Changing a nanobody against a YpbS family protein

The target is a YpbS family protein from Bacillaceae, possibly a single domain of it.

Target sequence: MSEVHKAITSHSQSQHRHIQIFVQLDNQREALIEEALELCKANQPYSVDGINEITSQINALASKGVSPTRKYVTNMMVKEYAQKLVVNKLGQ

Starting nanobody, numbered sequentially along the chain: QVQLQESGGGLVQAGGSLRLSCAASGNISSILLMGWYRQAPGKEREFVAGIFRRKTNYADSVKGRFTISRDNAKNTVYLQMNSLKPEDTAVYYCAALLRGAASLYWGQGTQVTVSS

In silico complex, binder last:
């Protein structure tokens, strides 16, 4: 087996692990976004800090390899999205 | 469908305590979070205390005096209200957010009156 074949296989395994890390972070981020939306719909206090901590980690990962970046989330974005869901359900 | 039944309201002197209960029945597996809210005459309904998964949260005006808790075996959420003040006088509502819902499902409310 040539050294070129071993290098290609090692690179492919490294990219696979990189994407696995991204998927784990992105799933965690989506869960925290859903939590914030549920609290907002309930008129309870919510925070975007955990969402943005993970967003920072996703973006740092993207500087090290080939994976997507994610936008930081504001309290206003959460409120606007929750309001759009209410309007849509009222038949607009 | 879910049903919420509040109980435990009443008249109490300032400095006293009350414990409110909210028993949930019906499709309780769809409940994502529960909370207590209150509405005084002429005011908007305001958040008091909430429980979501394993986290609790409180309005600043009640923090340290009120405690929310849950008995999963009874499908019941409690609000322990200590050191009550006349300003706590309101109708107290239990509410739940159901999976997929855009807004809260409300109980009928229970009156709490704190006399000086």
């Amino acid at each position: 087996m040539s050294e070129v074949h071993k290098a290609i296989t090692s690179h492919s395994q490294s990219q696979h692990r990189h994407i696995q890390i991204f998927v784990q972070l992105d799933n965690q981020r989506e869960a925290l976004i859903e939590e914030a939306l549920e609290l907002c719909k309930a008129n309870q206090p919510y925070s975007v800090d955990g969402i943005n901590e993970i967003t920072s980690q996703i973006n740092a990962l993207a500087s090290k390899g080939v994976s997507p970046t994610r936008k930081y989330v504001t309290n206003m974005m959460v409120k606007e999205y929750a309001q759009k869901l209410v309007v849509n359900k009222l038949g607009q | 469908q879910v049903q919420l039944q509040e109980s435990g309201g009443g008249l109490v002197q300032a400095g006293g305590s009350l414990r409110l209960s909210c028993a949930a029945s019906g499709n309780i597996s769809s409940i994502l979070l529960m909370g207590w809210y209150r509405q005084a005459p002429g005011k908007e309904r305001e958040f008091v205390a909430g429980i979501f998964r394993r986290k609790t949260n409180y309005a600043d005006s009640v923090k340290g005096r009120f405690t929310i808790s849950r008995d999963n075996a009874k499908n019941t959420v409690y609000l322990q209200m200590n050191s009550l003040k006349p300003e706590d006088t309101a109708v107290y509502y239990c509410a739940a957010l159901l999976r997929g819902a855009a807004s809260l499902y409300w109980g009928q409310g229970t009156q709490v009156t704190v006399s000086s």

All structures and binding changes described here come from computation, and none is measured in the lab.

The first mutant, p.Gly50Ser + p.Phe52Tyr + p.Leu104Gly, is predicted to bind far less strongly than the starting design. In that design's CDR2, Gly50 grazes target Gln44 and Phe52 rests against target Glu35, Glu38 and Leu39, while Leu104 in CDR3 covers target Ala42. The mutant cannot be placed reliably. Added hydroxyls or the lost leucine side chain could be responsible.

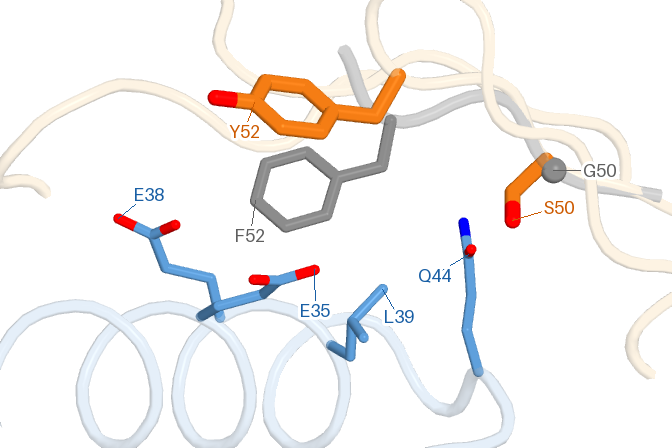
p.Phe52Tyr and p.Gly50Ser, overlaid on the earlier pose near target Glu35, Glu38, Leu39 and Gln44, with old side chains gray, new ones orange and target residues blue. In every panel, a dashed line is a polar contact in that particular model; only those that persist from model to model count as bonds in the text.

The p.Leu33Pro mutant is a weaker predicted binder than the starting design. Leu33 in CDR1 lies against Glu38, Leu39 and Ala42 of a target helix. With proline, the nanobody docks differently, and this position meets target Val66, Ser67 and Pro68. Shortening the side chain may loosen the original fit.

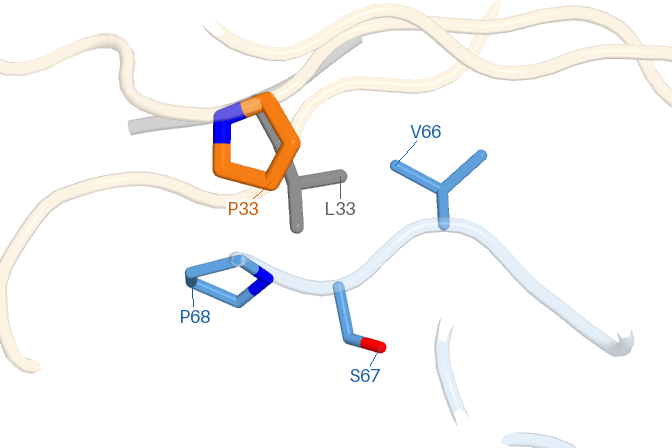
p.Leu33Pro by target Val66, Ser67 and Pro68, with the old binder overlaid on the new pose.

With p.Leu97Gln + p.Gly100Arg + p.Ala101Val, predicted binding suffers badly. All three sit in CDR3, where Leu97 leans on target Glu38 and Lys41, and the backbones of Gly100 and Ala101 hydrogen-bond to target Lys89 and Lys41, respectively. No dependable complex emerges. Larger side chains might disturb the loop, but the changes cannot be separated.

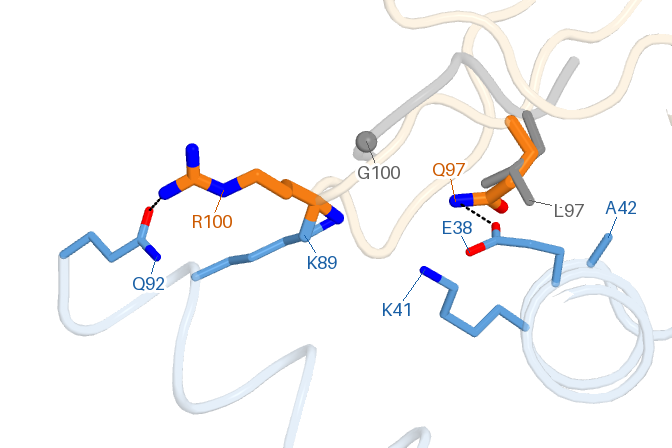
p.Leu97Gln and p.Gly100Arg with target Glu38, Lys41, Ala42 and Lys89.

For p.Ala101Ser, the forecast is much worse binding. Serine could in principle keep the backbone hydrogen bond from this CDR3 position to target Lys41, yet the mutant finds no convincing placement. The contacts do not explain why one hydroxyl costs so much.

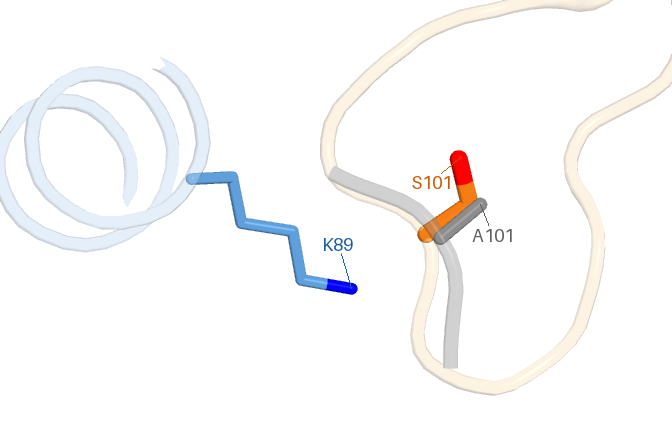
p.Ala101Ser, overlaid on the earlier pose near target Lys89.

The p.Leu104Asn mutant is predicted to bind more strongly than the starting design. Leucine offers target Ala42 only nonpolar contact, whereas asparagine keeps touching it and also hydrogen-bonds to its backbone. Ala42 lies at the end of a helix, where backbone carbonyls often lack partners, so an amide plausibly suits it.

Elsewhere, the backbone of binder Met34 gains a hydrogen bond to target Gln44, binder Tyr37 reaches target Asn43, and binder Leu97 reaches target Ala42. This becomes the best design so far, and Asn104 is carried forward.

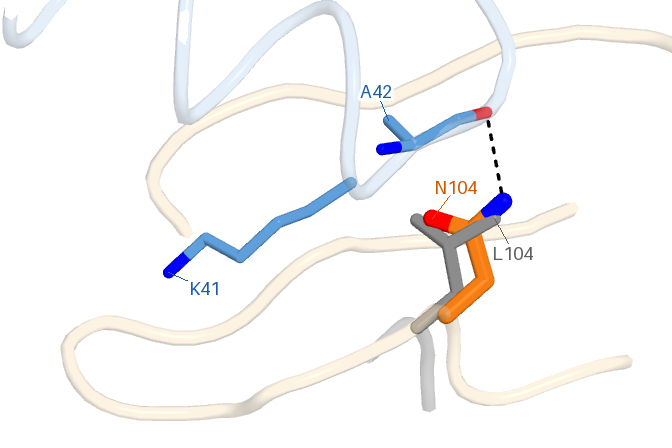
p.Leu104Asn beside target Lys41 and Ala42.

The p.Leu97Val mutant is a far weaker predicted binder than the best design so far. Leu97 spans target Glu38, Lys41 and Ala42, while the valine version has no trustworthy pose. Valine is also hydrophobic, but shorter and branched nearer the backbone, so reach and shape probably matter here.

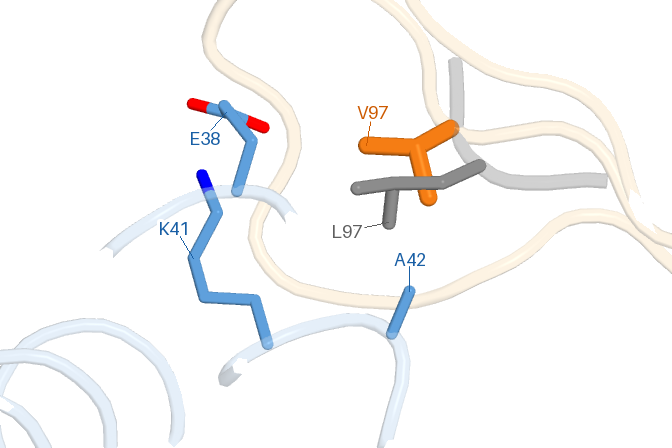
p.Leu97Val beside target Glu38, Lys41 and Ala42.

With p.Leu33Met + p.Asn57Phe + p.Ala102Ser, predicted binding falls sharply. Beforehand, Leu33 sits on the target helix, Asn57 in CDR2 brushes target Pro45, and Ala102 in CDR3 touches target Val86 and Lys89. Afterward the nanobody shifts: Met33 meets target Leu25 and Gln28, Phe57 meets target Gln28 and Ala31, and Ser102 skims target Ile21 and Leu61. Which change drives the move is unclear.

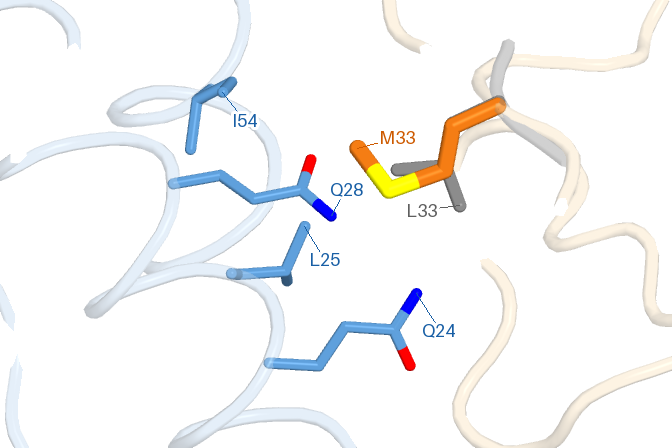
p.Leu33Met by target Gln24, Leu25, Gln28 and Ile54, with the old binder overlaid on the new pose.

For p.Leu33Phe + p.Ile51Val + p.Phe52Ile, expect much worse binding. Binder Leu33 and Phe52 share target Leu39, and Ile51 in CDR2 only grazes target Gln44. The mutant's position on the target is unresolved. All three replacements remain hydrophobic, which suggests that shape is the problem, although no single change can be blamed.

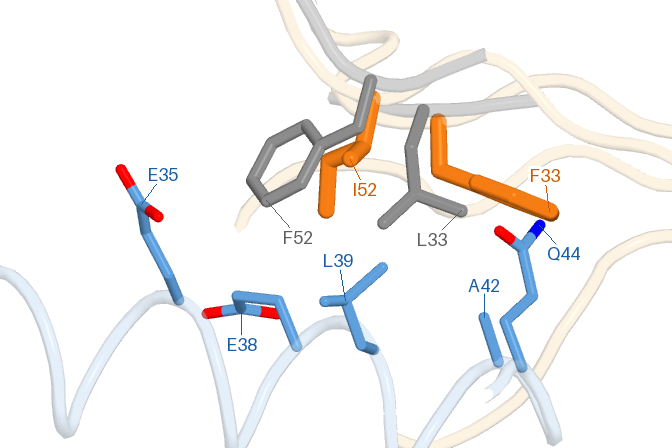
p.Phe52Ile and p.Leu33Phe, overlaid on the earlier pose near target Glu35, Glu38, Leu39 and Ala42.

The p.Leu32Arg + p.Gly100Ser + p.Ala101Pro mutant is predicted to bind far less strongly than the best design so far. Leu32 in CDR1 touches target Glu38, and the other two positions supply the backbone hydrogen bonds to the target lysines. No reliable arrangement replaces these contacts. Serine and proline both restrict a backbone more than the residues they replace, which may strain CDR3.

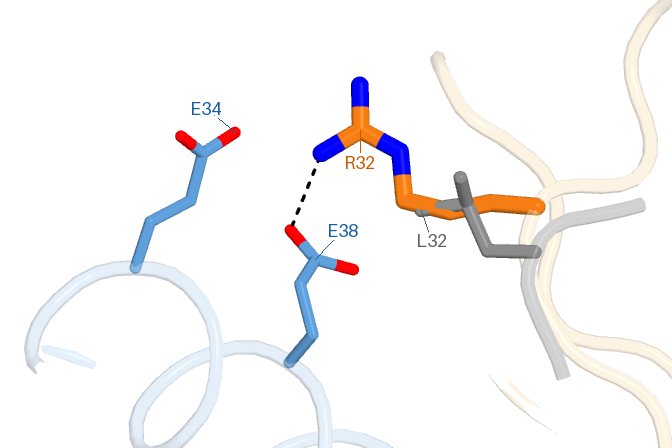
p.Leu32Arg with target Glu34 and Glu38.

On its own, p.Leu32Arg gives about the same predicted binding as the best design so far, and is not adopted. Arginine keeps leucine's contact with target Glu38 and adds a salt bridge. Exposed charge pairs often gain little because water competes for them. The result points to the CDR3 changes as the previous mutant's likely problem.

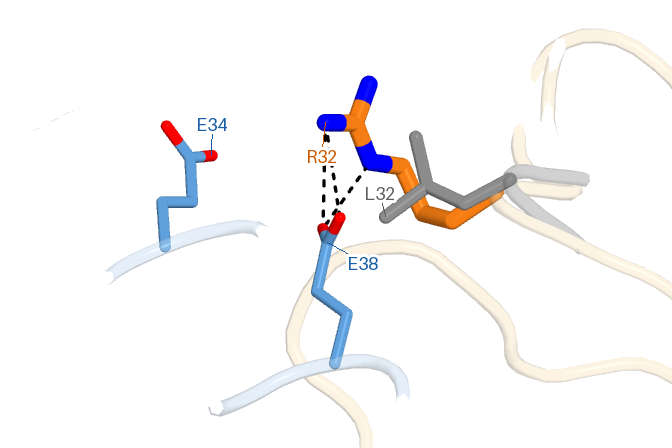
p.Leu32Arg beside target Glu34 and Glu38.

With p.Leu97Asp, predicted binding suffers greatly. Leucine's contacts with target Glu38, Lys41 and Ala42 give way to an uncertain placement. Aspartate might pair with the lysine, but it also brings negative charge near the glutamate. Like valine, it probably lacks the length and nonpolar surface this spot favors.

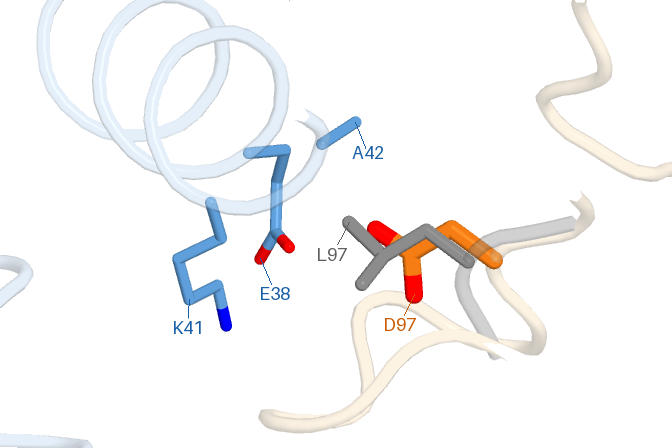
p.Leu97Asp, overlaid on the earlier pose near target Glu38, Lys41 and Ala42.

For p.Leu32Arg + p.Leu33Pro + p.Phe52Leu, the forecast is better binding. Arg32 lies against target Glu38, this time without a salt bridge. Pro33 keeps target Glu38 and Ala42 but gives up Leu39, and Leu52 touches target Glu35 and Leu39 as phenylalanine did. Binder Leu97 loses contact with target Ala42.

The contacts offer no clear reason for the gain. Arginine alone was neutral and proline alone was unfavorable before Asn104 was introduced, so the effect of a change appears to depend on its surroundings. All three changes join Asn104 in the new best design so far.

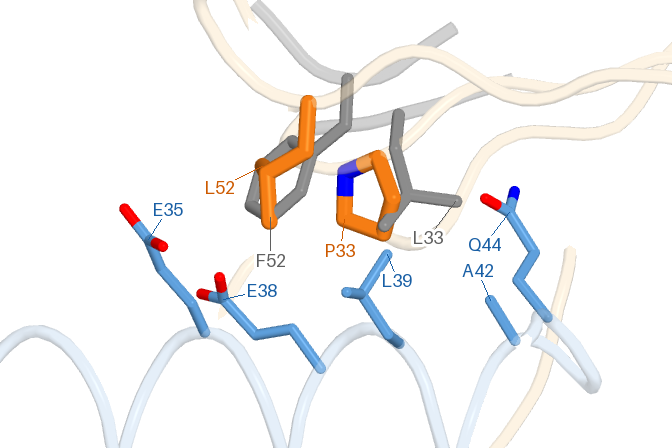
p.Leu33Pro and p.Phe52Leu with target Glu35, Glu38, Leu39, Ala42 and Gln44.

The p.Arg32Phe mutant is predicted to bind less strongly than the best design so far. Arginine rests against target Glu38, whereas phenylalanine hardly reaches it. Since leucine also made this contact, an aliphatic chain may simply fit better than a rigid ring, regardless of charge.

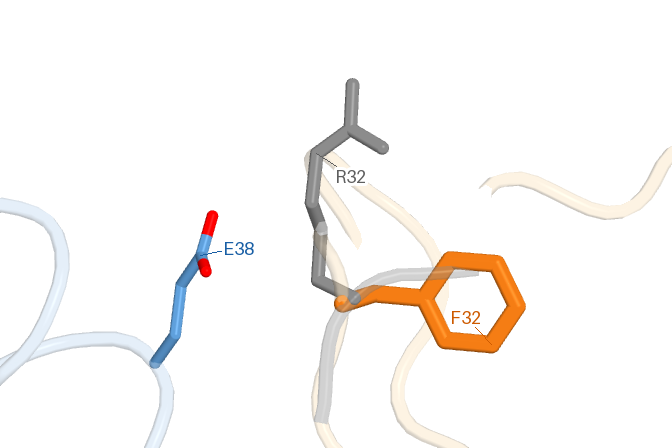
p.Arg32Phe beside target Glu38.

The p.Gly100Ser mutant is a much weaker predicted binder than the best design so far. The backbone hydrogen bond to target Lys89 survives, so the contacts do not account for the loss. Glycine can adopt backbone angles that other residues resist, and CDR3 may need that freedom.

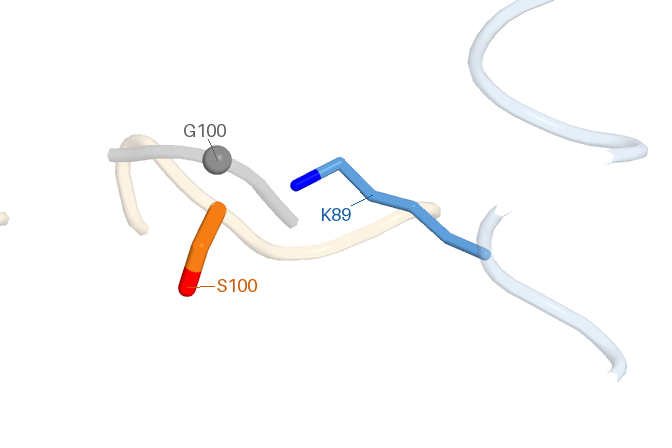
p.Gly100Ser beside target Lys89.

With p.Gly50Phe, predicted binding drops steeply. Gly50 makes only slight contact with target Gln44, and the mutant yields no credible complex. There is probably no room for a ring here: a residue that contributes little contact may still matter by being small.

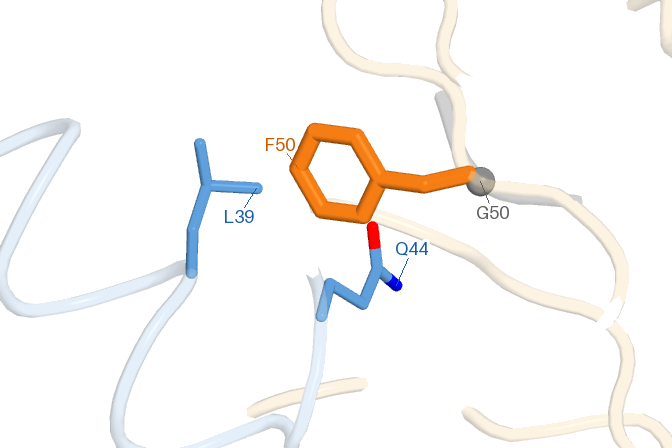
p.Gly50Phe, overlaid on the earlier pose near target Leu39 and Gln44.

For p.Asn104Asp, expect far worse binding. Asn104 touches target Ala42 and hydrogen-bonds to its backbone, while the aspartate version cannot be positioned with confidence. The two are similar in shape, but aspartate cannot donate that bond. A negative charge facing a backbone carbonyl would also explain why it fares worse than neutral leucine once did.

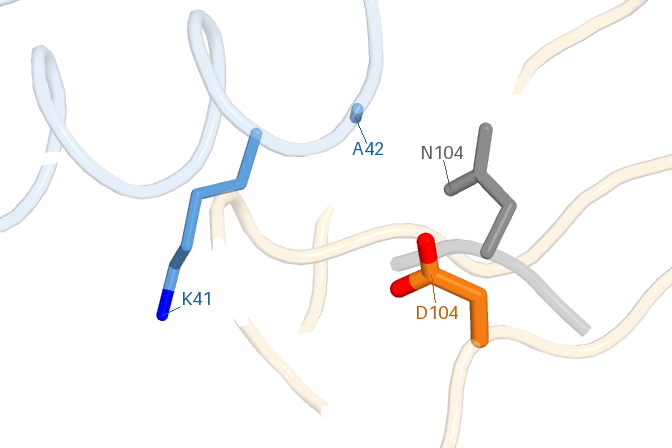
p.Asn104Asp, overlaid on the earlier pose near target Lys41 and Ala42.

The p.Pro33Ser + p.Lys55Arg + p.Ser103Asp mutant is predicted to bind less strongly than the best design so far. Ser33 trades proline's contacts with target Glu38 and Ala42 for a hydrogen bond to target Gln44, while binder Met34 and Tyr37 lose theirs to that glutamine. Arg55 in CDR2 keeps the salt bridge to target Glu35, and position 103 in CDR3 still only brushes target Lys41. Binder Leu52 and Arg53 gain contact and a salt bridge, respectively, with target Glu38, but the gains apparently do not offset the losses.

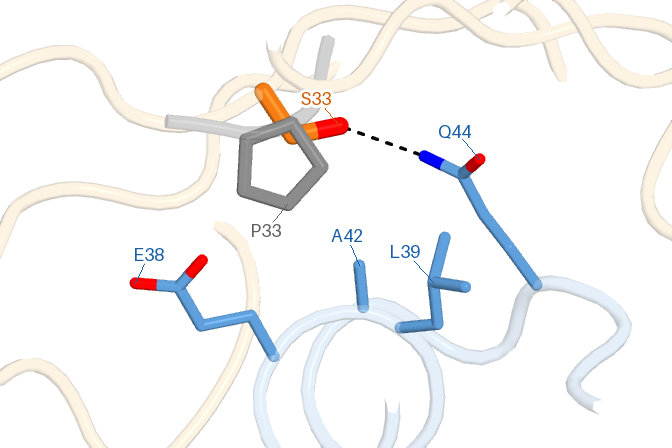
p.Pro33Ser with target Glu38, Leu39, Ala42 and Gln44.

The p.Asn57Thr + p.Leu97Ala + p.Ala102Val mutant is a far weaker predicted binder than the best design so far. The original residues touch target Pro45, Glu38 and Lys41, and Val86 and Lys89, respectively. The mutant has no dependable placement. Shortening Leu97 is a plausible cause given the valine result, though the other changes may contribute.

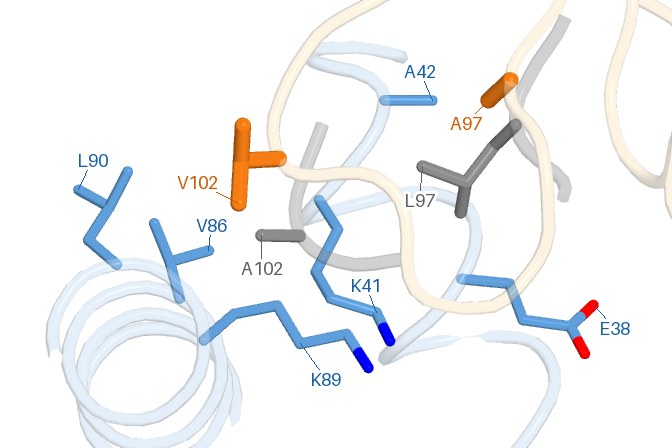
p.Leu97Ala and p.Ala102Val with target Glu38, Lys41, Ala42, Val86 and Lys89.

With p.Leu52Pro + p.Ala102Ser + p.Asn104Leu, predicted binding suffers heavily. Pro52 keeps target Leu39 but loses Glu35. Binder Lys55 loses its salt bridge to target Glu35, while binder Arg54 gains one there and Arg53 gains one to target Glu38. Ser102 retains alanine's contacts, and Leu104 touches target Ala42 without the hydrogen bond. Undoing the earlier gain at 104 probably contributes, and proline may distort CDR2.

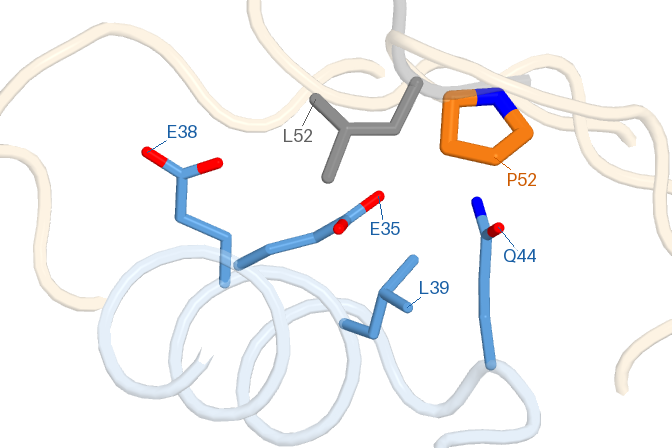
p.Leu52Pro with target Glu35, Glu38, Leu39 and Gln44.

The best design overall is p.Leu32Arg + p.Leu33Pro + p.Phe52Leu + p.Leu104Asn. It is predicted to bind better than the starting nanobody, with moderate confidence in the interface.

Final sequence: QVQLQESGGGLVQAGGSLRLSCAASGNISSIRPMGWYRQAPGKEREFVAGILRRKTNYADSVKGRFTISRDNAKNTVYLQMNSLKPEDTAVYYCAALLRGAASNYWGQGTQVTVSS

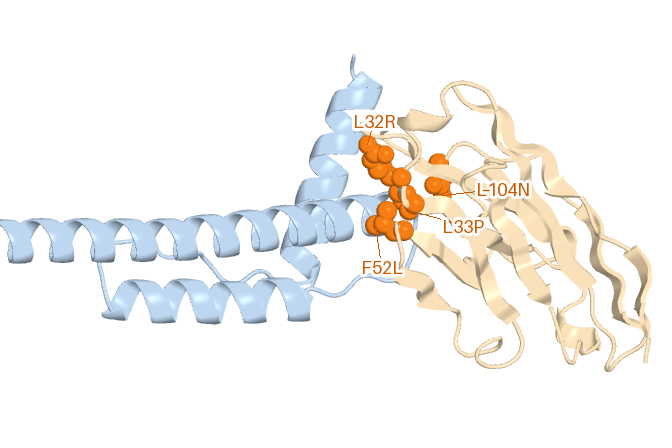
The whole final complex, with the target pale blue, the binder pale orange and side chains that differ from the start as orange spheres.

The predictions favor a binder that covers the target helix from Glu35 to Ala42, the adjoining loop at Gln44 and Pro45, and Val86 and Lys89 on another helix. On the binder, the clearest preferences are leucine at 97, against target Glu38 and Lys41, and a neutral hydrogen-bond donor, asparagine, at 104 for the backbone of target Ala42. Glycine at 100 and alanine at 101 are favored where the binder backbone meets the target lysines, as is a small residue at 50. Arg32, Pro33 and Leu52 are favored as a set along the helix.

The modelled interface also uses binder Arg53 and Lys55 for salt bridges to target Glu35, binder Met34 and Tyr37 for hydrogen bonds to target Gln44, binder Phe47 and Asn57 against target Pro45, and binder Ala102 against target Val86 and Lys89, although none of these was changed alone. The predictions argue against aspartate at binder positions 97 or 104, a shorter side chain at 97, serine at 100 or 101, and phenylalanine at 32 or 50. Extra salt bridges alone bring no predicted gain.